# Side-chain replacements in a minibinder against Gp27

The target was the protein Gp27, modelled as the following chain, which may be a single domain of it: MIKIPVELDEEKKTVELEYVDVQFLACLSKFSGNKFSPKKTYSLTAKDVSEHLGIDISSAYEIANEAVHTFVGLAFIFKEDGKEQFSKFMLRCMLRPPENEEDVIAEFMFSEQGCRCLPMMVNAAVDALKEKQS

The starting design was a 94-residue minibinder: HLPEPPKSPEEYIEAAKKYYGDKAIFVSVEMFKPESIEEQIKYVEEAIENYKENGYSPDVFLKDPDGTKRYYSAQAPLEDLEELLAELKEKLAQ

Its site on the target comprised a helical face (Asn65, His69, Val72) and neighbouring strands bearing Ile77, Phe86, Lys88 and Leu91 to Leu95. The binder's third strand paired with the Leu91 to Leu95 segment, while its first helix covered target Phe86.

Every structure and binding outcome described here was computed, and none was measured. Each variant was compared with the parent sequence, meaning the best design up to that point. Replacements always refer to the binder.

## I13F + A16S + F26W

Binder Ile13 rested against target Phe86, while Ala16 and Phe26 only grazed target Ile77 and Gly73. The variant was predicted to bind about as tightly as the parent sequence and was not kept. Phe13 preserved the nonpolar contact with target Phe86, Ser16 brushed the same ring, and Trp26 found no stable partner. Binder Asp59 lost its salt bridge to target Lys88 without evident net cost.

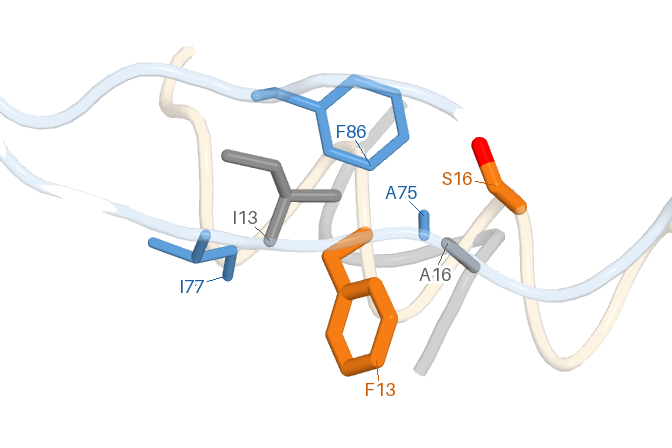
I13F and A16S near target Ala75, Ile77 and Phe86, with old side chains gray, new ones orange and target residues blue. In every panel, a dashed line is a polar contact in that particular model; a bond that most other predictions lack is treated as absent in the text.

## R70I + Y72L + S73K

Binder Arg70 skirted target Cys93 and Met94, and Tyr72 lay against target Arg92. Ser73 contacted target Lys88 and hydrogen-bonded to the Leu91 backbone. These replacements were predicted to weaken binding greatly and were dropped. No reliable complex emerged, so new contacts could not be assigned. Changing so much around the pairing strand may have disturbed its fit.

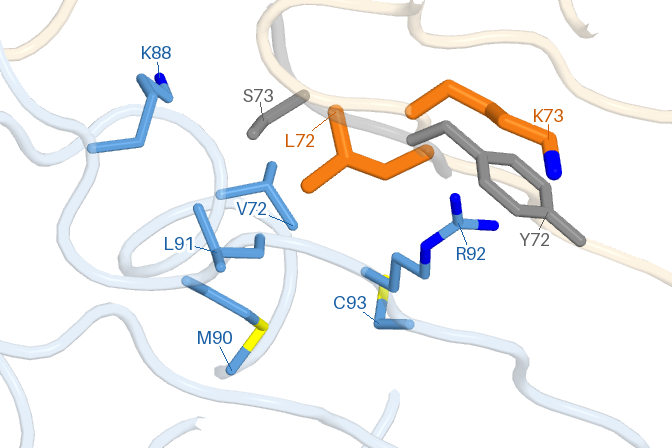
Y72L and S73K beside target Lys88, Leu91 and Arg92.

## D59W + D80R

Binder Asp59 and Asp80 formed salt bridges with target Lys88 and Arg92, respectively. The variant scored far below the parent sequence and was discarded. Its placement on the target was uncertain. Removing both carboxylates and adding an arginine probably spoiled the charge match to this basic patch.

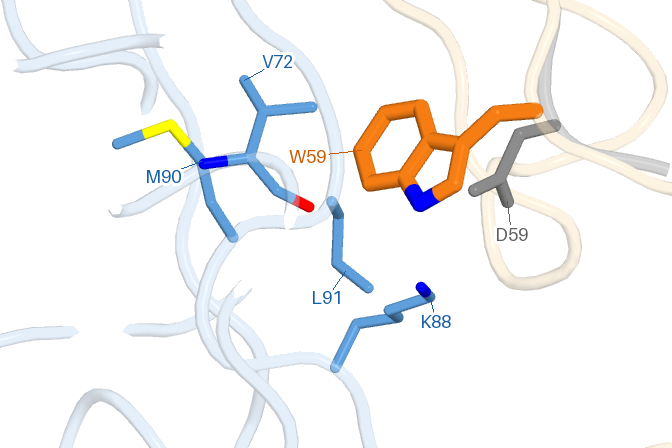
D59W near target Val72, Lys88, Met90 and Leu91.

## Y12A + G67R

Binder Tyr12 leaned on target Phe86, and Gly67 lay just within reach of target Tyr61, Leu95 and Pro97. The pair was predicted to be harmless but offered no gain, so it was left out. Ala12 lost the contact, whereas Arg67 met target Pro97 and binder Phe32 reached target His69. These gains may have offset the missing ring.

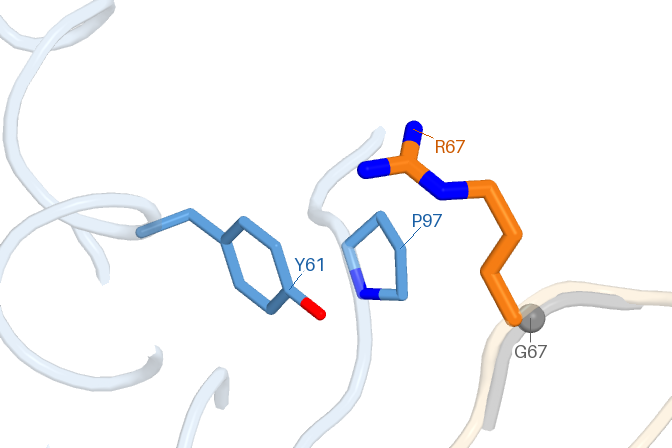
G67R beside target Tyr61 and Pro97.

## K23M + V27Y

Neither Lys23 nor Val27, both in binder loops, had a persistent target contact. Together the replacements were predicted to strengthen binding, and the variant became the parent sequence. Met23 settled against target Val6, Leu8, Val15 and Phe76, and Tyr27 against target His69. Binder Pro9 and Tyr12 also gained contacts. A flexible, nonpolar methionine plausibly suited this hydrophobic patch better than lysine, although its contribution could not be separated from the tyrosine's.

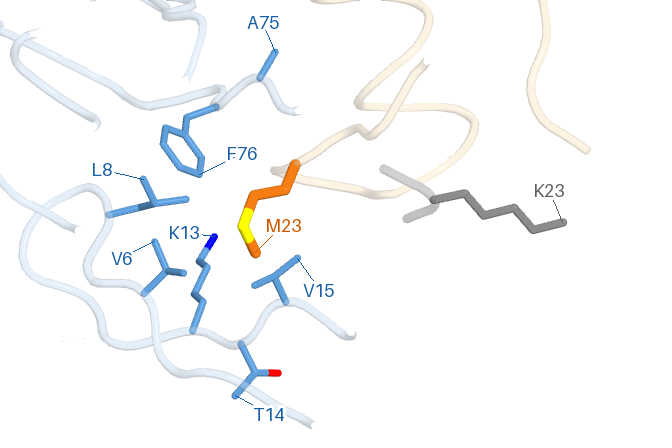
K23M near target Val6, Leu8, Val15 and Phe76.

## D22W + M23I + Y72N

Binder Asp22 formed a salt bridge with target Lys13 and a backbone hydrogen bond with target Ile77. Met23 occupied the hydrophobic patch, and Tyr72 flanked target Arg92. Predicted binding was essentially unchanged, and the parent sequence stayed. All three new residues made only glancing contacts, while binder Tyr71 gained one with target Leu91. The contacts did not explain why so much loss was tolerated.

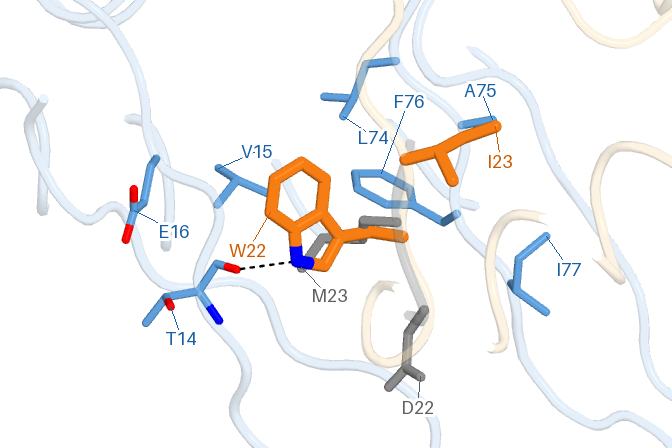
D22W and M23I near target Leu74, Ala75, Phe76 and Ile77.

## Y56K + D59N + K69R

Binder Tyr56 grazed target Phe86, and Asp59 paired with target Lys88. Lys69 hydrogen-bonded to target Asn65 and met target Leu95 through both backbone and side chain. The variant was predicted to bind far more weakly and was not retained. Lys56 and Asn59 made no lasting contacts. Arg69 added a hydrogen bond to target His69 but stopped packing against Leu95, and binder Tyr27 and Phe32 left His69. Lost packing and charge pairing probably outweighed the new bond.

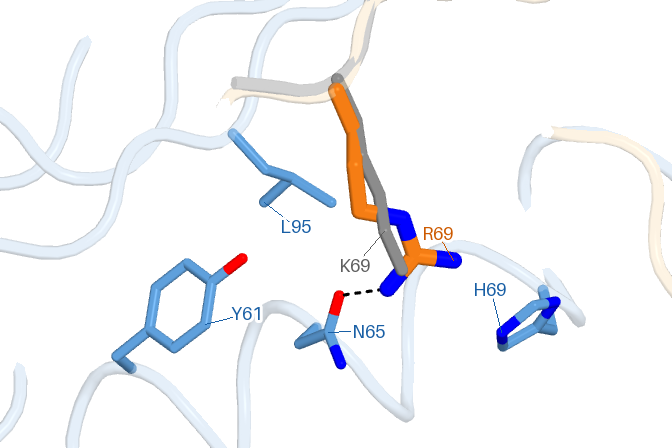
K69R among target Tyr61, Asn65, His69 and Leu95.

## A16R + Y72A + A76T

Binder Ala16 sat against target Ile77 and Tyr72 against target Arg92, with Ala76 at the fringe of target Leu91. This combination was expected to hurt binding severely and was set aside. Arg16 still met target Ile77, and Thr76 hydrogen-bonded to the target Leu91 backbone, but Ala72 scarcely reached Arg92. Binder Tyr12 also lost target Lys88. Since Tyr72 had been replaced without net cost in the Y72N variant, crowding at positions 16 or 76 may have contributed.

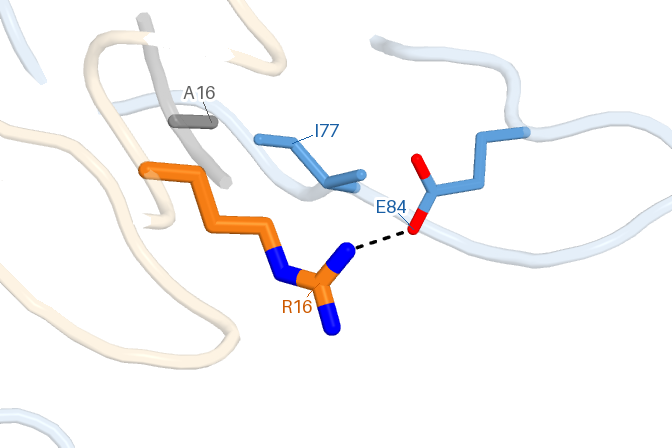
A16R beside target Ile77 and Glu84.

## I13F + A24H + S73K

Binder Ile13 contacted target Ile77 and Glu84, while Ala24 and Ser73 hydrogen-bonded to the backbones of target Ala75 and Leu91, respectively. The variant scored below the parent sequence and was not adopted. Phe13 shifted to target Phe86, and Lys73 kept the backbone pairing but lost serine's additional hydrogen bond. Backbone bonds from binder positions 24 and 26 disappeared, suggesting that the first strand had loosened.

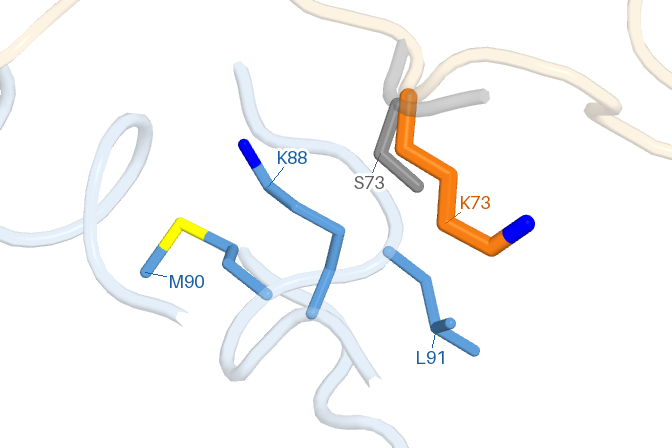
S73K beside target Lys88, Met90 and Leu91.

## I13N + G67Y + Y72D

Binder Ile13 lay against target Ile77 and Glu84, Gly67 bordered target Pro97, and Tyr72 covered target Arg92. The replacements were predicted to be very harmful and were dropped. The complex could not be modelled with confidence. Reduced nonpolar surface at positions 13 and 72 may have mattered, though the cause remained unresolved.

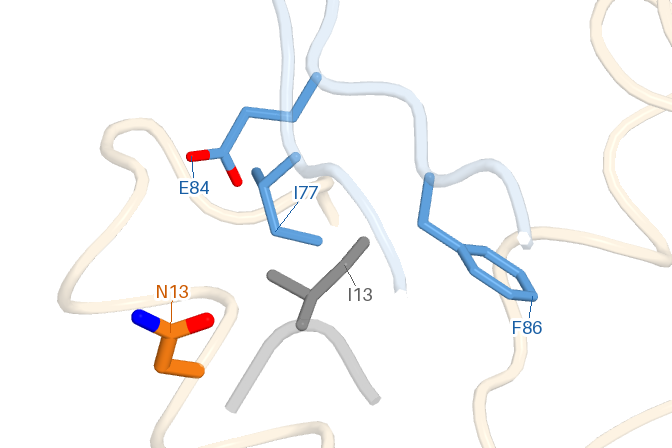
I13N near target Ile77, Glu84 and Phe86.

## I13Y + F26R

Binder Ile13 touched target Ile77 and Glu84, and the Phe26 backbone bonded to target Gly73. The variant scored level with the parent sequence, which was retained. Tyr13 hydrogen-bonded to target Glu84, while Arg26 reached target Thr70 and the Glu16 backbone. Binder Lys17 lost its salt bridge to Glu84, so the variant apparently traded contacts of similar value.

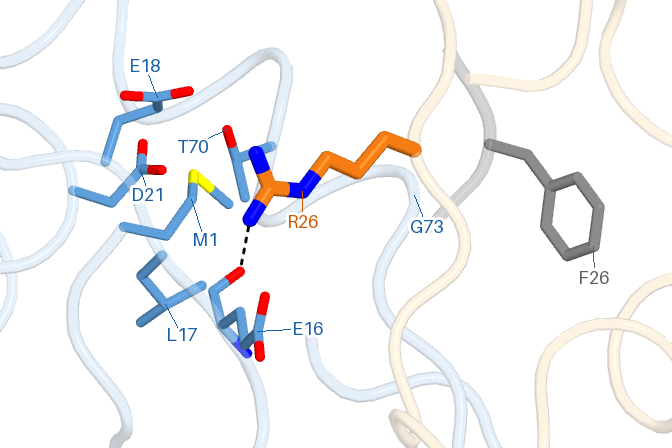
F26R near target Glu16, Leu17, Thr70 and Gly73.

## E4K + Y51K + K69L

Binder Glu4 and Tyr51 had no regular target partners, whereas Lys69 engaged target Asn65 and Leu95. The variant was predicted to bind more tightly and became the parent sequence. Leu69 gave up the Asn65 hydrogen bond but kept both backbone pairing and packing with Leu95, and neither new lysine engaged the target. Binder Met23 took over the backbone bond to target Ile77 from Asp22. Leucine may have suited its nonpolar neighbour better, although indirect effects of the lysines could not be excluded.

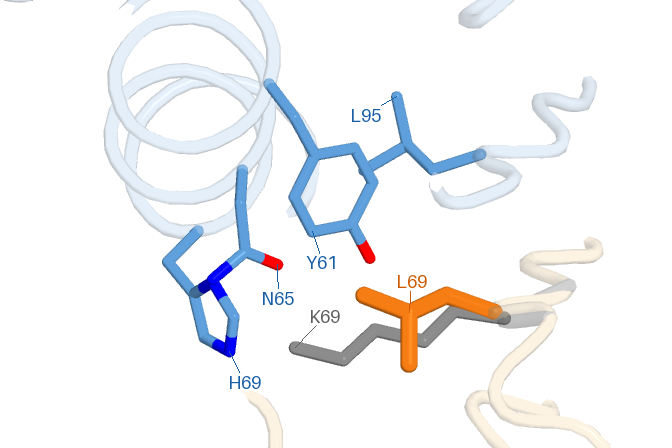
K69L among target Tyr61, Asn65, His69 and Leu95.

## A24R + M31E

Binder Ala24 fitted against target Phe76, and Met31 brushed target His69. The pair was predicted to weaken binding and was not carried forward. Arg24 made a backbone bond to target Ala75 instead, and Glu31 had no consistent contact. Binder Met23 lost target Leu8, Glu11 and Ile77. As with histidine, a large residue at position 24 may have displaced this segment.

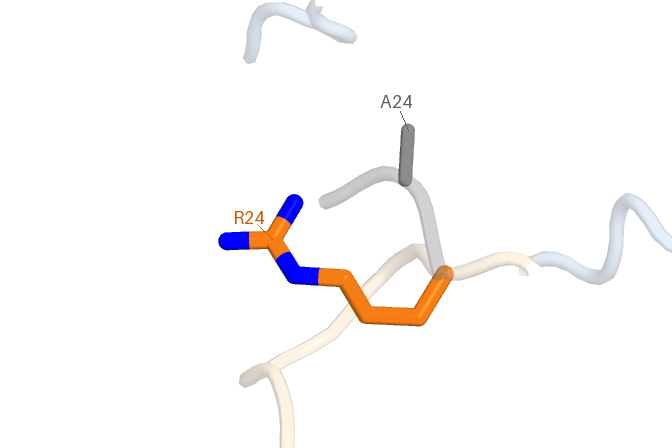
A24R, with no target residue close enough to be drawn.

## Y72F + A76E

Binder Tyr72 rested on target Arg92, and Ala76 lightly touched target Leu91. The variant scored far below the parent sequence and was discarded. Phe72 kept the contact and Glu76 added a salt bridge to Arg92, although binder Met23 shifted on its patch. The local contacts did not account for so large a drop, but threonine had also fared badly at position 76, hinting at limited room.

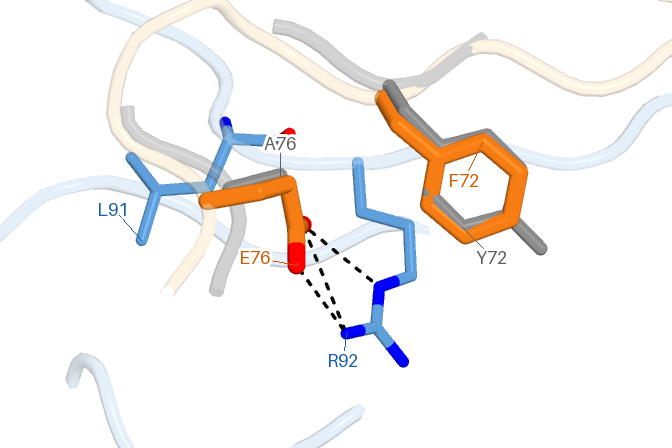
Y72F and A76E beside target Leu91 and Arg92.

## I13R + Y20R

Binder Ile13 now only skimmed target Glu84, and Tyr20 had no settled contact. Introducing the arginines was expected to hurt binding, and they were not kept. Arg13 formed a salt bridge with target Glu84, and Arg20 formed one with target Asp21 while contacting Met1 and Glu16. Binder Ala16 and Ala24, however, lost target Ile77 and Phe76. The new ion pairs probably failed to repay that nonpolar packing.

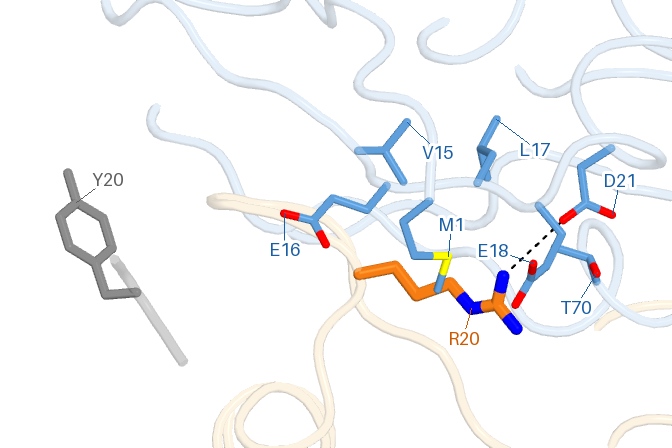
Y20R near target Met1, Glu16 and Asp21.

## K18E + Y19Q

Lys18 and Tyr19, in the binder's first helix, made no sustained contact with the target. Their replacement was predicted to be helpful, and the variant became the parent sequence. Neither new residue engaged the target, but binder Asp22 and Ala24 bonded to target Lys13, and Tyr27 moved from target Lys88 to Ala75. Any benefit was presumably indirect, perhaps through the positioning of the following loop.

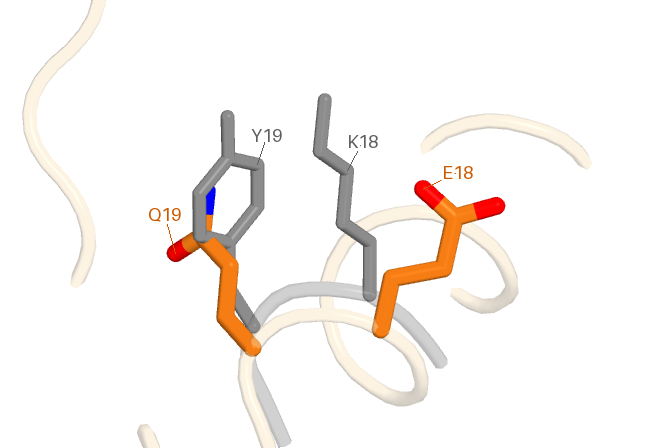
K18E and Y19Q, with no target residue close enough to be drawn.

## H1Q + P3L + Q75N

Binder His1 and Pro3 lacked stable contacts, while Gln75 hydrogen-bonded to the backbones of target Phe86 and Lys88. The variant was predicted to bind more weakly and was not adopted. Gln1 and Leu3 remained unengaged. Asn75 kept the bond to Lys88 but lost Phe86, and binder Phe61 left target Val68. The shorter amide probably could not span both backbone sites.

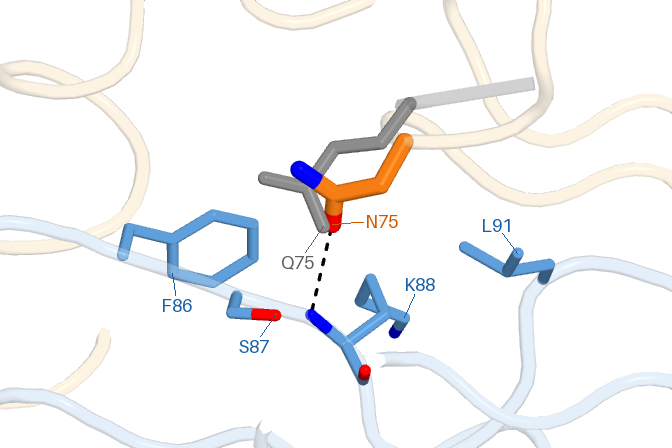
Q75N beside target Phe86, Ser87 and Lys88.

## The final design and what the target favors

The best design carried E4K + K18E + Y19Q + K23M + V27Y + Y51K + K69L. It scored far above the starting design, and its predicted interface was confident.

Its sequence was: HLPKPPKSPEEYIEAAKEQYGDMAIFYSVEMFKPESIEEQIKYVEEAIENKKENGYSPDVFLKDPDGTLRYYSAQAPLEDLEELLAELKEKLAQ

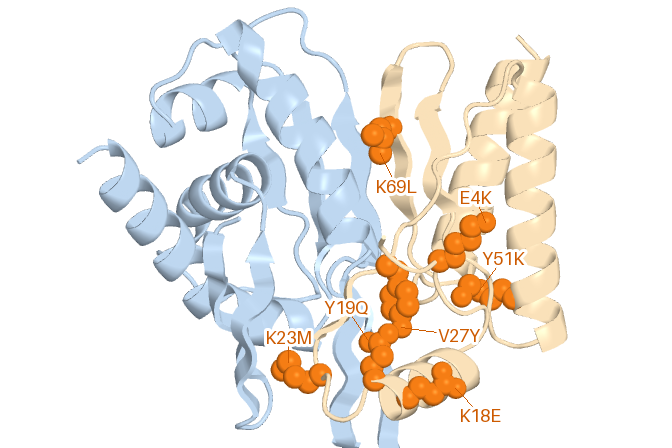
The whole final complex, with the target pale blue, the binder pale orange and side chains that differ from the start as orange spheres.

The predictions favored backbone pairing along two stretches of the target: binder Leu69, Tyr71 and Ser73 with target Leu95, Cys93 and Leu91, and binder Met23, Ile25 and Tyr27 with target Ile77, Ala75 and Gly73. Nonpolar side chains accompanied this pairing, with Met23 on target Val6 and Leu8 and Leu69 on target Leu95. Aromatic binder residues Phe61 and Tyr71 covered target Val72, and Tyr12 and Tyr56 covered target Phe86.

Among polar contacts, the models favored acidic binder residues at 59 and 80, facing target Lys88 and Arg92, and a glutamine at 75 long enough to reach the target Phe86 backbone. Small residues were preferred at binder positions 24, 73 and 76. Tyrosine was the safest choice at 72, although asparagine was tolerated in one combination, and position 13 could accept aromatic rings.

Because replacements were always made in groups, these preferences remained inferences. The predictions argued against enlarging the small residues, removing the acids that faced the basic patch, and adding salt bridges at the expense of nonpolar packing or strand pairing.